Antibody variants against the transglycosylase RlpA

The target is RlpA from Hyphomicrobiales, an endolytic transglycosylase that cuts cell-wall peptidoglycan. The binder is an antibody Fv, made of heavy-chain and light-chain variable domains.

Target sequence, possibly a single domain: MGHRLNAAAAMIAASLAFTFSTGTASAQCGAASWYALTSKTASGERMNPAAMTAAHRSLPFGTKIKVVNKANGKSVVVRINDRGPFAKGRVLDLSKAAAQQLGFIRSGHTPVCIDRLS

Starting binder: VH: QVQLVESGGGVVRPGRSLRLSCAASGFTDGFLIMNWVRQAPGKGLEWVAFIISYGVHKYYRDSVKGRFTISRDDSKNTLYLQMNSLRTEDTAVYYCARDGPYYSRGKGYYNITDVWGLGTTVTVSS VL: DIVMTQSPLSLSVTPGEPASISCRSSQSLLYYRGYSLLDWYLQKPGHSPQLLIYLASDRFSGVPDRFSGSGSGTEYTLKISRVEAEDVGVYYCMQSIKNPVTFGQGTKLEIK

Predicted complex (target, then binder):
């Protein structure tokens, strides 16, 4: 019956893992770096170092996330427009502008946690 | 100059525990990613675990999950590996290693494992 | 896990002659921005490993220009244009694109 619960299908209600979020809790955390290459991104946009954007391995393009720099407590909101990173411990690569606001340009990398804003 | 010095190795019987330490010095921008890598006698290198500063993420090779715990004290610039339920196959020299940030023109920032400690020897035998 | 396979596992070289070591991975090491997460290390006898080449082809600071790296995808090569006595040791390739990080088996280089 009714698997059209949109669950899914399932998903929707179900469980479906991905959820849907209620949570808040489970922020994804890991290492972030930044990049300024102006090549075409995976979304088709040209990378703009001055825009508040980021690469993420799986979040849909257009998703907005809050990024907290755990080393200094600063945070920003960025929009996902690229894919990656797919390397040891790294969860996010940020535009130069976002890294500037997060305060880690000189170090090149920082510990972050991210939350999807919807 | 960044330096890493391990300690805490020794000879123990199977089933016992050891805690390794790695003291880091000479850096100005912190150690974002720290690693343990081991090398059994006469064998190649085997990565064991990494941890990101502020403990935001850890990852272990499958054969040590549940037995080893990687941790760090960023105020003391010290990395730890708590090794419980040791087995003879854990016998190795254990290296502490850090990943530093490198900018490659045209490629961006990335992290590479650039500094290794001298190693500390763990022997697990009956 | 990505399996890293080195060839040869041992080689003996006359000083001044070239050497070539290959590394093959079971999966592509290309990163999303077109470079490979493949690094080369040398472990000299009695020492810890030291970085030689990163991102397949970039020499680490202080590494002589007789060392060069090349390759993409699943096949990579480290070349030494003229082997010197200080080059003796075991060479390892390493991938960091997928957890767990894995190394090749090592290639022992000796002077003939």
């Amino acid at each position: 019956m009714g698997h059209r619960l949109n669950a899914a299908a399932a998903m929707i209600a179900a469980s479906l893992a991905f959820t849907f979020s209620t949570g808040t809790a489970s922020a994804q955390c890991g290492a972030a770096s930044w990049y300024a290459l102006t090549s075409k991104t995976a979304s088709g946009e040209r990378m703009n170092p001055a825009a508040m954007t980021a690469a993420h391995r799986s979040l849909p393009f257009g998703t907005k996330i809050k990024v907290v720099n755990k080393a200094n407590g600063k945070s920003v909101v960025v929009r996902i427009n690229d894919r990656g990173p797919f390397a040891k411990g790294r969860v996010l690569d940020l535009s130069k502008a976002a890294a500037q606001q997060l305060g880690f340009i000189r170090s090149g990398h920082t510990p972050v946690c991210i939350d999807r804003l919807s | 100059q960044v330096q890493l010095v391990e300690s805490g190795g020794g000879v123990v019987r199977p089933g016992r525990s050891l805690r390794l330490s790695c003291a880091a010095s000479g850096f100005t921008d912190g150690f974002l990613i720290m690693n343990w890598v081991r090398q059994a006698p006469g064998k190649g290198l085997e990565w064991v675990a990494f941890i990101i500063s502020y403990g935001v993420h850890k990852y272990y090779r499958d054969s040590v999950k549940g037995r080893f715990t990687i941790s760090r004290d960023d105020s003391k610039n010290t990395l730890y590996l708590q090794m419980n339920s040791l087995r003879t196959e854990d016998t190795a020299v254990y290296y502490c290693a850090r990943d530093g940030p490198y900018y490659s023109r045209g490629k961006g920032y990335y992290n590479i494992t650039d500094v290794w400690g001298l190693g500390t020897t763990v022997t697990v035998s009956s | 896990d990505i399996v890293m396979t080195q060839s040869p596992l041992s080689l003996s070289v006359t000083p001044g002659e070239p050497a070539s070591i290959s590394c093959r991975s079971s999966q592509s090491l290309l990163y999303y921005r077109g470079y490979s997460l493949l690094d080369w290390y040398l472990q000299k006898p009695g020492h810890s490993p030291q970085l030689l080449i990163y991102l397949a082809s970039d020499r680490f600071s202080g590494v002589p220009d007789r060392f060069s790296g090349s390759g993409s995808g699943t096949e990579y090569t480290l070349k030494i244009s003229r082997v010197e006595a200080e080059d003796v040791g075991v060479y390892y390739c390493m991938q960091s694109i997928k957890n767990p990080v894995t190394f090749g088996q090592g290639t022992k280089l000796e002077i003939k």

The site is mostly strands and loops. It includes the target's strand around Gly30 and Trp34, the loop from Asp82 to Val91, and the stretch from Gly108 to Pro111. Numbering runs sequentially along each chain and follows no antibody scheme. Every structure and outcome here is a computational prediction, not a laboratory measurement. Each round modifies the baseline, meaning the best design so far.

1. Relative to the baseline, heavy-chain Y110Q is predicted to make an equivalent binder. Tyrosine and glutamine at this CDR-H3 position both only graze target Arg90, so the ring seems to contribute little. Heavy-chain Tyr109 gains a backbone hydrogen bond to target Ser33, without evident benefit. The baseline stays.

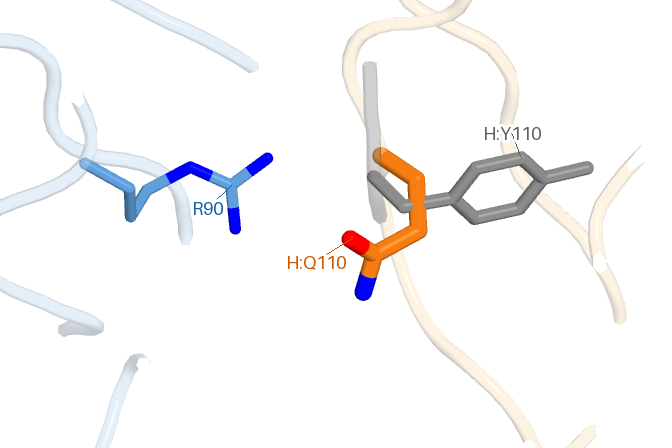
Heavy-chain Y110Q beside target Arg90, with the old side chain gray, the new one orange and the target blue. Here and below, any dashes link polar atoms that lie close in one sampled model; the text counts only contacts that most of the models share.

2. Put simply, light-chain R33N is expected to leave the binder sticking about as tightly as before. In CDR-L1, Arg33 rests against target Tyr35, whereas the shorter asparagine makes no lasting contact. That packing appears dispensable here, and the baseline keeps arginine.

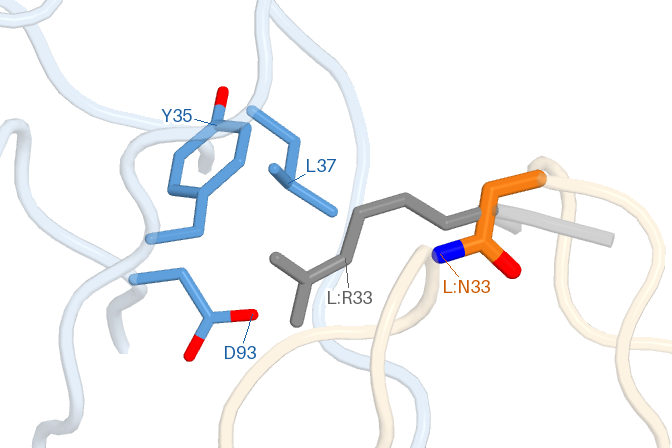
Light-chain R33N with target Tyr35, Leu37 and Asp93.

3. The model suggests that heavy-chain I33V leaves affinity about where it was. This CDR-H1 isoleucine brushes target Ala31 and Lys88, while valine, one carbon smaller, brushes only Lys88. Heavy-chain Ile52 also loses its packing against target Ala31 and Gly89, at no apparent cost. The replacement is not kept.

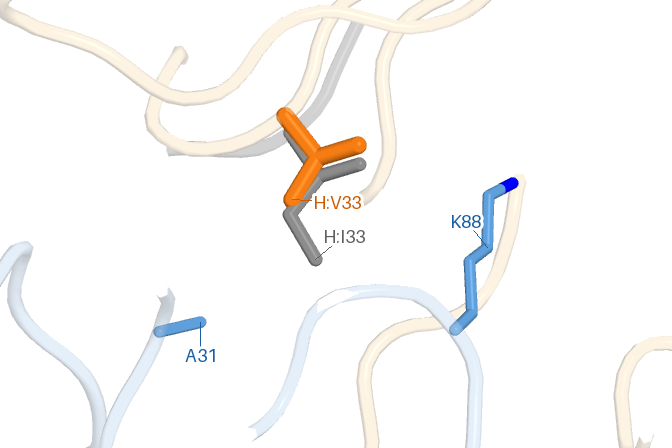
Heavy-chain I33V with target Ala31 and Lys88.

4. What heavy-chain I33W + light-chain I97V produces is far weaker predicted binding. Beforehand, heavy-chain Ile33 lightly touches target Ala31 and Lys88, and light-chain Ile97, in CDR-L3, skims target Phe86 and Ala87. The variant cannot be placed reliably on the target, so its contacts are unknown. The bulky tryptophan may crowd the interface, but this round cannot separate the replacements. Both are dropped.

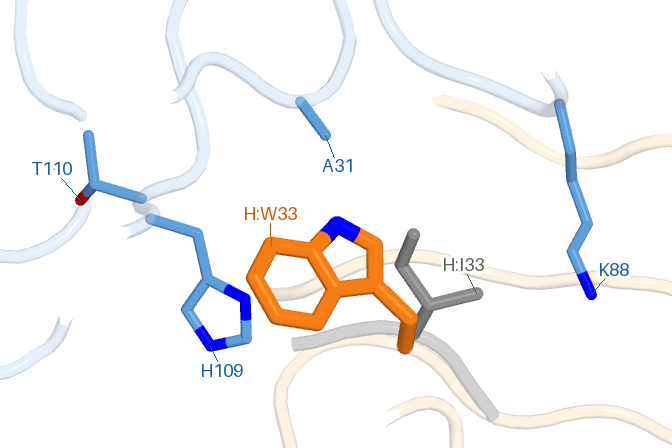
Heavy-chain I33W, laid onto the earlier design's pose, with target Ala31, Lys88, His109 and Thr110.

5. For heavy-chain Y109W, predicted binding is higher. Both aromatic residues at this CDR-H3 position lie against target Trp34 and Gly108 and make a backbone hydrogen bond to target Arg90. The unchanged partners do not explain the gain, although the broader indole may cover the same patch more fully. Trp109 joins the baseline.

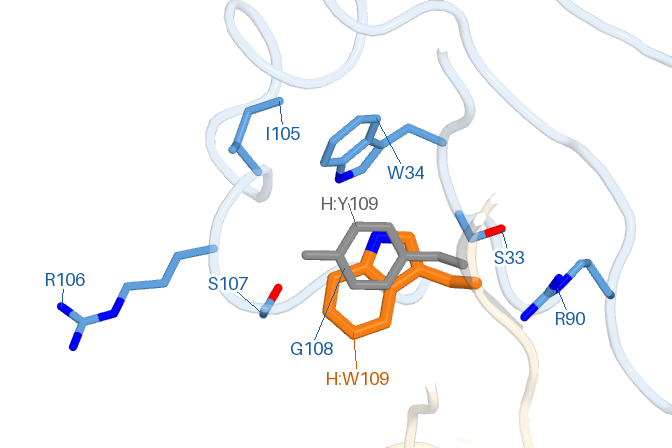
Heavy-chain Y109W with nearby target residues, including Trp34, Arg90 and Gly108.

6. Compared with the baseline, heavy-chain Y54G + N111L makes a far poorer binder in the model. Tyr54 in CDR-H2 had covered target Ala71 and Pro111, and Asn111 in CDR-H3 had hydrogen-bonded to target Arg90 and His109. No trustworthy arrangement emerges for the variant. Glycine removes a ring and loosens the backbone, while leucine gives up side-chain hydrogen bonding, so either could contribute. The pair is set aside.

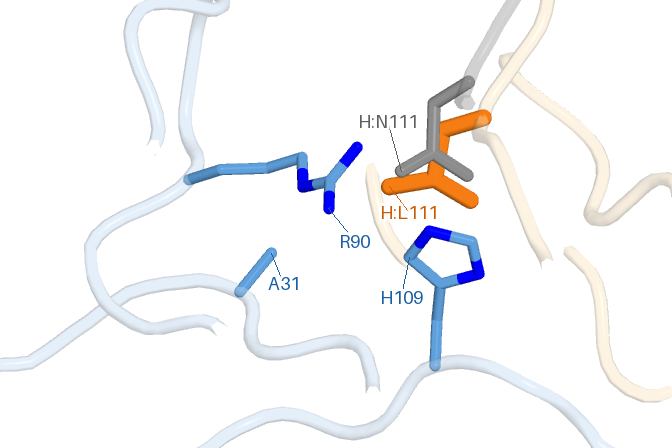
Heavy-chain N111L with target Ala31, Arg90 and His109.

7. Heavy-chain H57M is predicted to make the binder stick more tightly. The CDR-H2 histidine makes only glancing contact with target Cys29 and Gly30, whereas methionine settles against target Gly30 and Gly89. Glycines leave their backbone accessible, and a flexible, nonpolar side chain plausibly fits that surface better than a rigid ring. Met57 is carried forward.

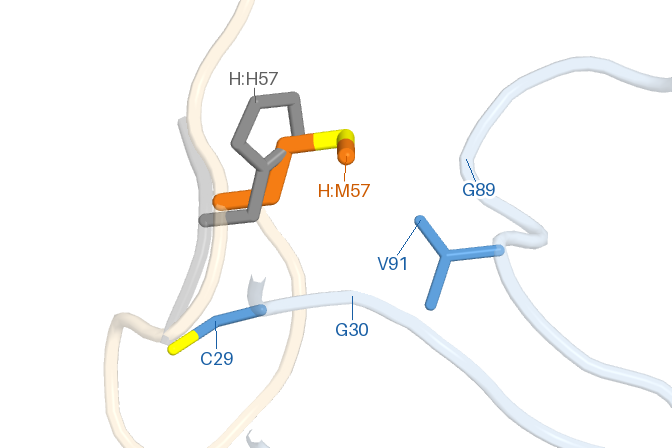
Heavy-chain H57M with target Cys29, Gly30, Gly89 and Val91.

8. The model suggests that light-chain Y31Q leaves affinity higher than before. In CDR-L1, Tyr31 packs against target Pro85 and Phe86 and hydrogen-bonds to target Arg90 and Asp93. Glutamine keeps only the Phe86 packing and adds a hydrogen bond to that residue's backbone. Neighboring light-chain Tyr32 loses contact with target Gly84 and Pro85 and its bond to Asp93. A well-placed backbone bond may outweigh these losses, and Gln31 enters the baseline.

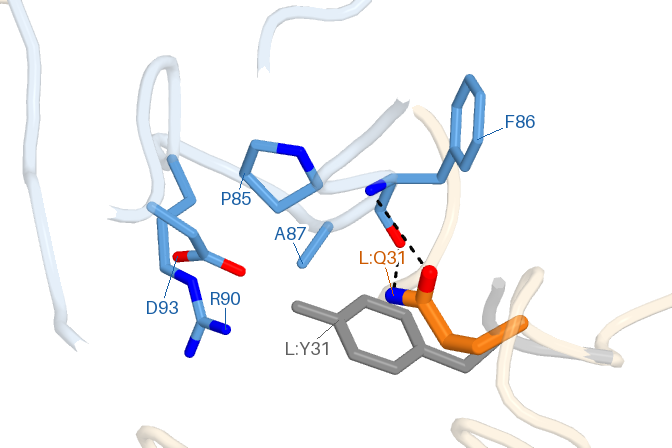
Light-chain Y31Q with target Pro85, Phe86, Ala87, Arg90 and Asp93.

9. Light-chain I97V alone produces essentially unaltered binding in the model. Isoleucine now sits against target Phe86, and valine does likewise, so the extra carbon seems unnecessary. This points to heavy-chain I33W as the likelier problem in round 4, though the baseline has since changed. Ile97 stays.

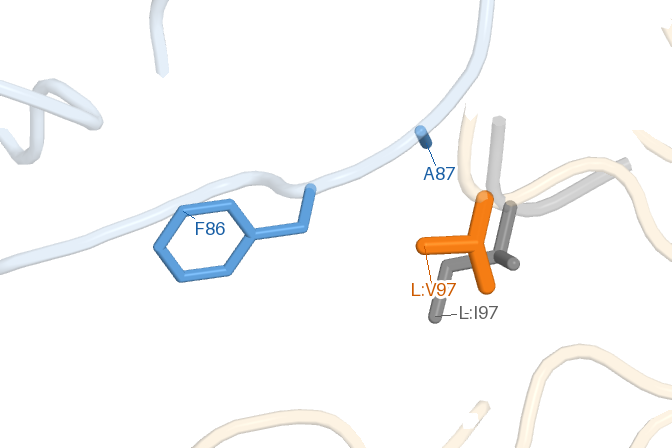
Light-chain I97V with target Phe86 and Ala87.

10. For heavy-chain I52M, computed binding is lower. Both residues at this CDR-H2 position contact target Gly30, Ala31 and Gly89, but the replacement costs heavy-chain Met57 its packing against Gly30. Branched isoleucine may support that neighbor better than a second flexible methionine can. The baseline retains Ile52.

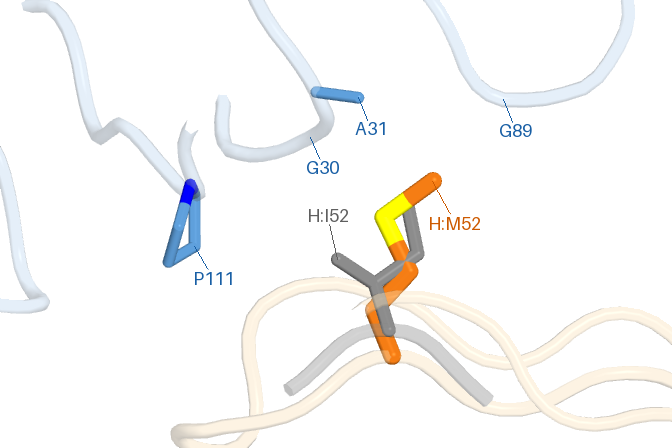
Heavy-chain I52M with target Gly30, Ala31, Gly89 and Pro111.

11. Relative to the baseline, heavy-chain Y110N + N111L is predicted to make a better binder. Asn110 hydrogen-bonds to target Arg90, which tyrosine only grazed, and Leu111 trades a hydrogen bond to target His109 for packing against it. Heavy-chain Trp109 also reaches His109 but loses its backbone bond to Arg90. Light-chain Gln31 and Tyr32 gain contact with target Pro85 and Ala55, respectively, while heavy-chain Ile52 and Pro101 release target Ala31 and His109. Neither replacement can take sole credit, and both are kept. Since leucine is tolerated here, Y54G becomes the stronger suspect in round 6, although Leu111 may depend on Asn110.

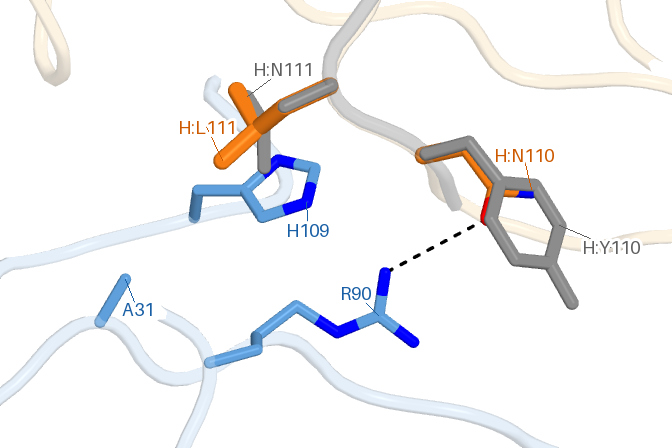
Heavy-chain Y110N + N111L with target Ala31, Arg90 and His109.

12. Put simply, heavy-chain W109E + light-chain S96F is expected to make the binder stick far less tightly. Tryptophan spans target Trp34, Ser107, Gly108 and His109, whereas glutamate only skims the area. In CDR-L3, Phe96 keeps serine's backbone-to-backbone bond with target Lys88 and adds packing there, but light-chain Gln31 loses its Pro85 contact and its bond to the target's Phe86 backbone. Exchanging a broad ring for a charge is a plausible cause, though the phenylalanine may contribute. Neither is kept.

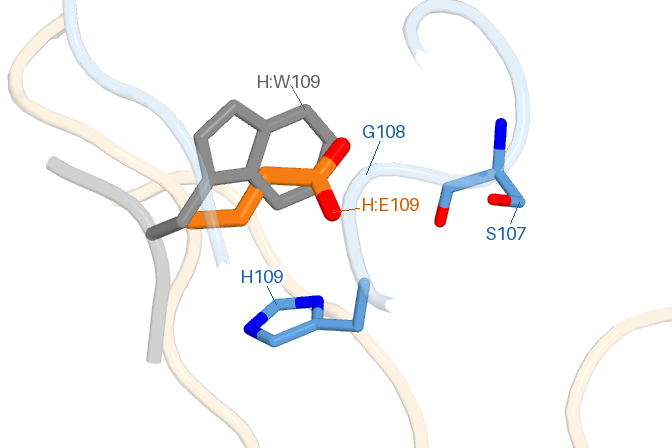
Heavy-chain W109E, with the old binder laid onto the new pose, beside target Ser107, Gly108 and His109.

13. The model suggests that heavy-chain L32A + F50L leaves affinity lower than before. Leu32 in CDR-H1 lies across target His109, Thr110 and Pro111, and alanine holds none of them. In CDR-H2, Phe50 covers target Lys88 and Gly89, while leucine retains only Lys88. Heavy-chain Asn110 also loses its bond to target Arg90. Heavy-chain Phe31 picks up target Ala31, His109 and Thr110, apparently without making up for the smaller side chains. The individual effects are unresolved, and the baseline stands.

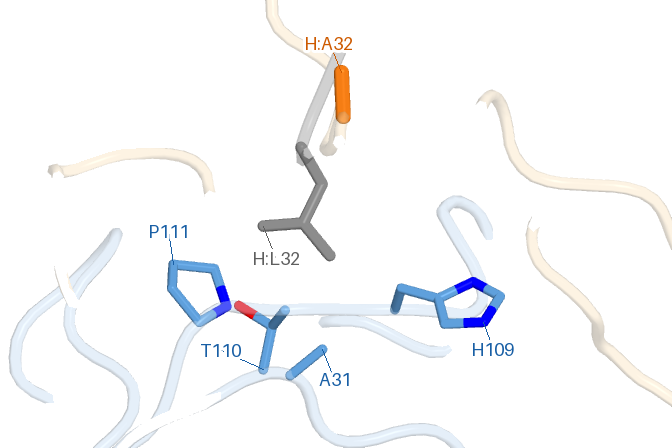
Heavy-chain L32A with target Ala31, His109, Thr110 and Pro111.

14. What heavy-chain I112L produces is much the same predicted binding. Neither isomer at this CDR-H3 position holds a contact with the target. Target Arg90 loses its bond with heavy-chain Asn110 and regains the backbone bond with Trp109, while light-chain Ser96 adds packing against target Lys88. These shifts may cancel, and Ile112 stays.

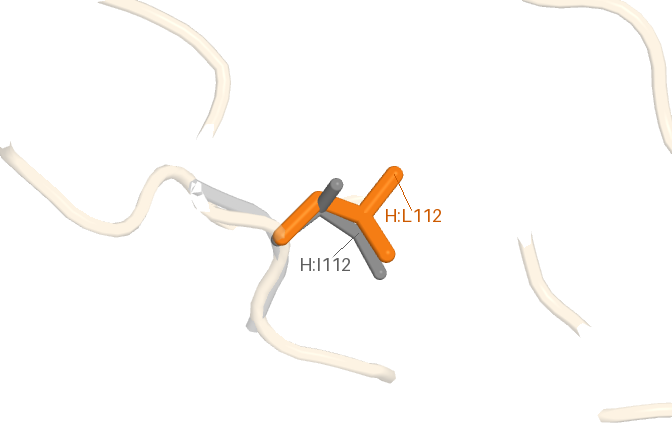
Heavy-chain I112L, with no target residue close enough to be drawn.

The best design is the one from round 11, carrying heavy-chain H57M + Y109W + Y110N + N111L and light-chain Y31Q. It is predicted to bind far better than the start, with a confidently modelled interface.

Final binder: VH: QVQLVESGGGVVRPGRSLRLSCAASGFTDGFLIMNWVRQAPGKGLEWVAFIISYGVMKYYRDSVKGRFTISRDDSKNTLYLQMNSLRTEDTAVYYCARDGPYYSRGKGWNLITDVWGLGTTVTVSS VL: DIVMTQSPLSLSVTPGEPASISCRSSQSLLQYRGYSLLDWYLQKPGHSPQLLIYLASDRFSGVPDRFSGSGSGTEYTLKISRVEAEDVGVYYCMQSIKNPVTFGQGTKLEIK

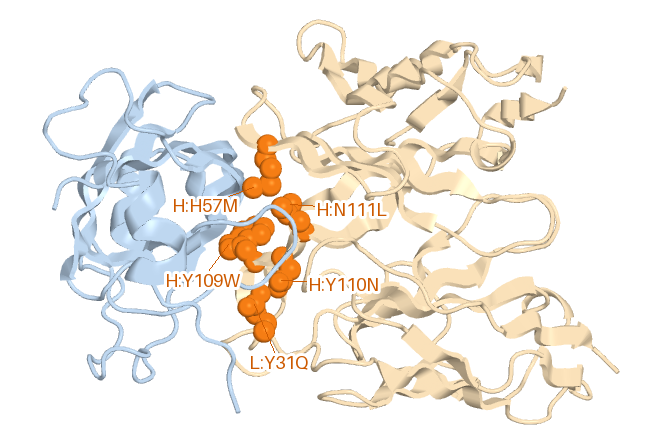
The final complex, with the target pale blue, the binder pale orange and side chains that differ from the start as orange spheres.

On the target's loop, the predictions favor polar partners combined with packing. Target Lys88 takes a salt bridge from heavy-chain Asp99 and a hydrogen bond from heavy-chain Asn35, neither varied here, plus a backbone bond from light-chain Ser96. Amides suit the flanking residues: light-chain Gln31 at the target's Phe86 backbone and heavy-chain Asn110, introduced with Leu111, at target Arg90.

Elsewhere, they favor hydrophobic cover from the heavy chain. That means tryptophan at 109 against target Trp34, leucines at 32 and 111 around target His109, isoleucine at 52 and methionine at 57 over target Gly30 and Gly89, and aromatic rings at 50 and 54. They argue against methionine at heavy-chain 52. On the less certain evidence of paired replacements, they also disfavor bulk at heavy-chain 33 or light-chain 96, an acid at heavy-chain 109, and smaller side chains at heavy-chain 32, 50 and 54.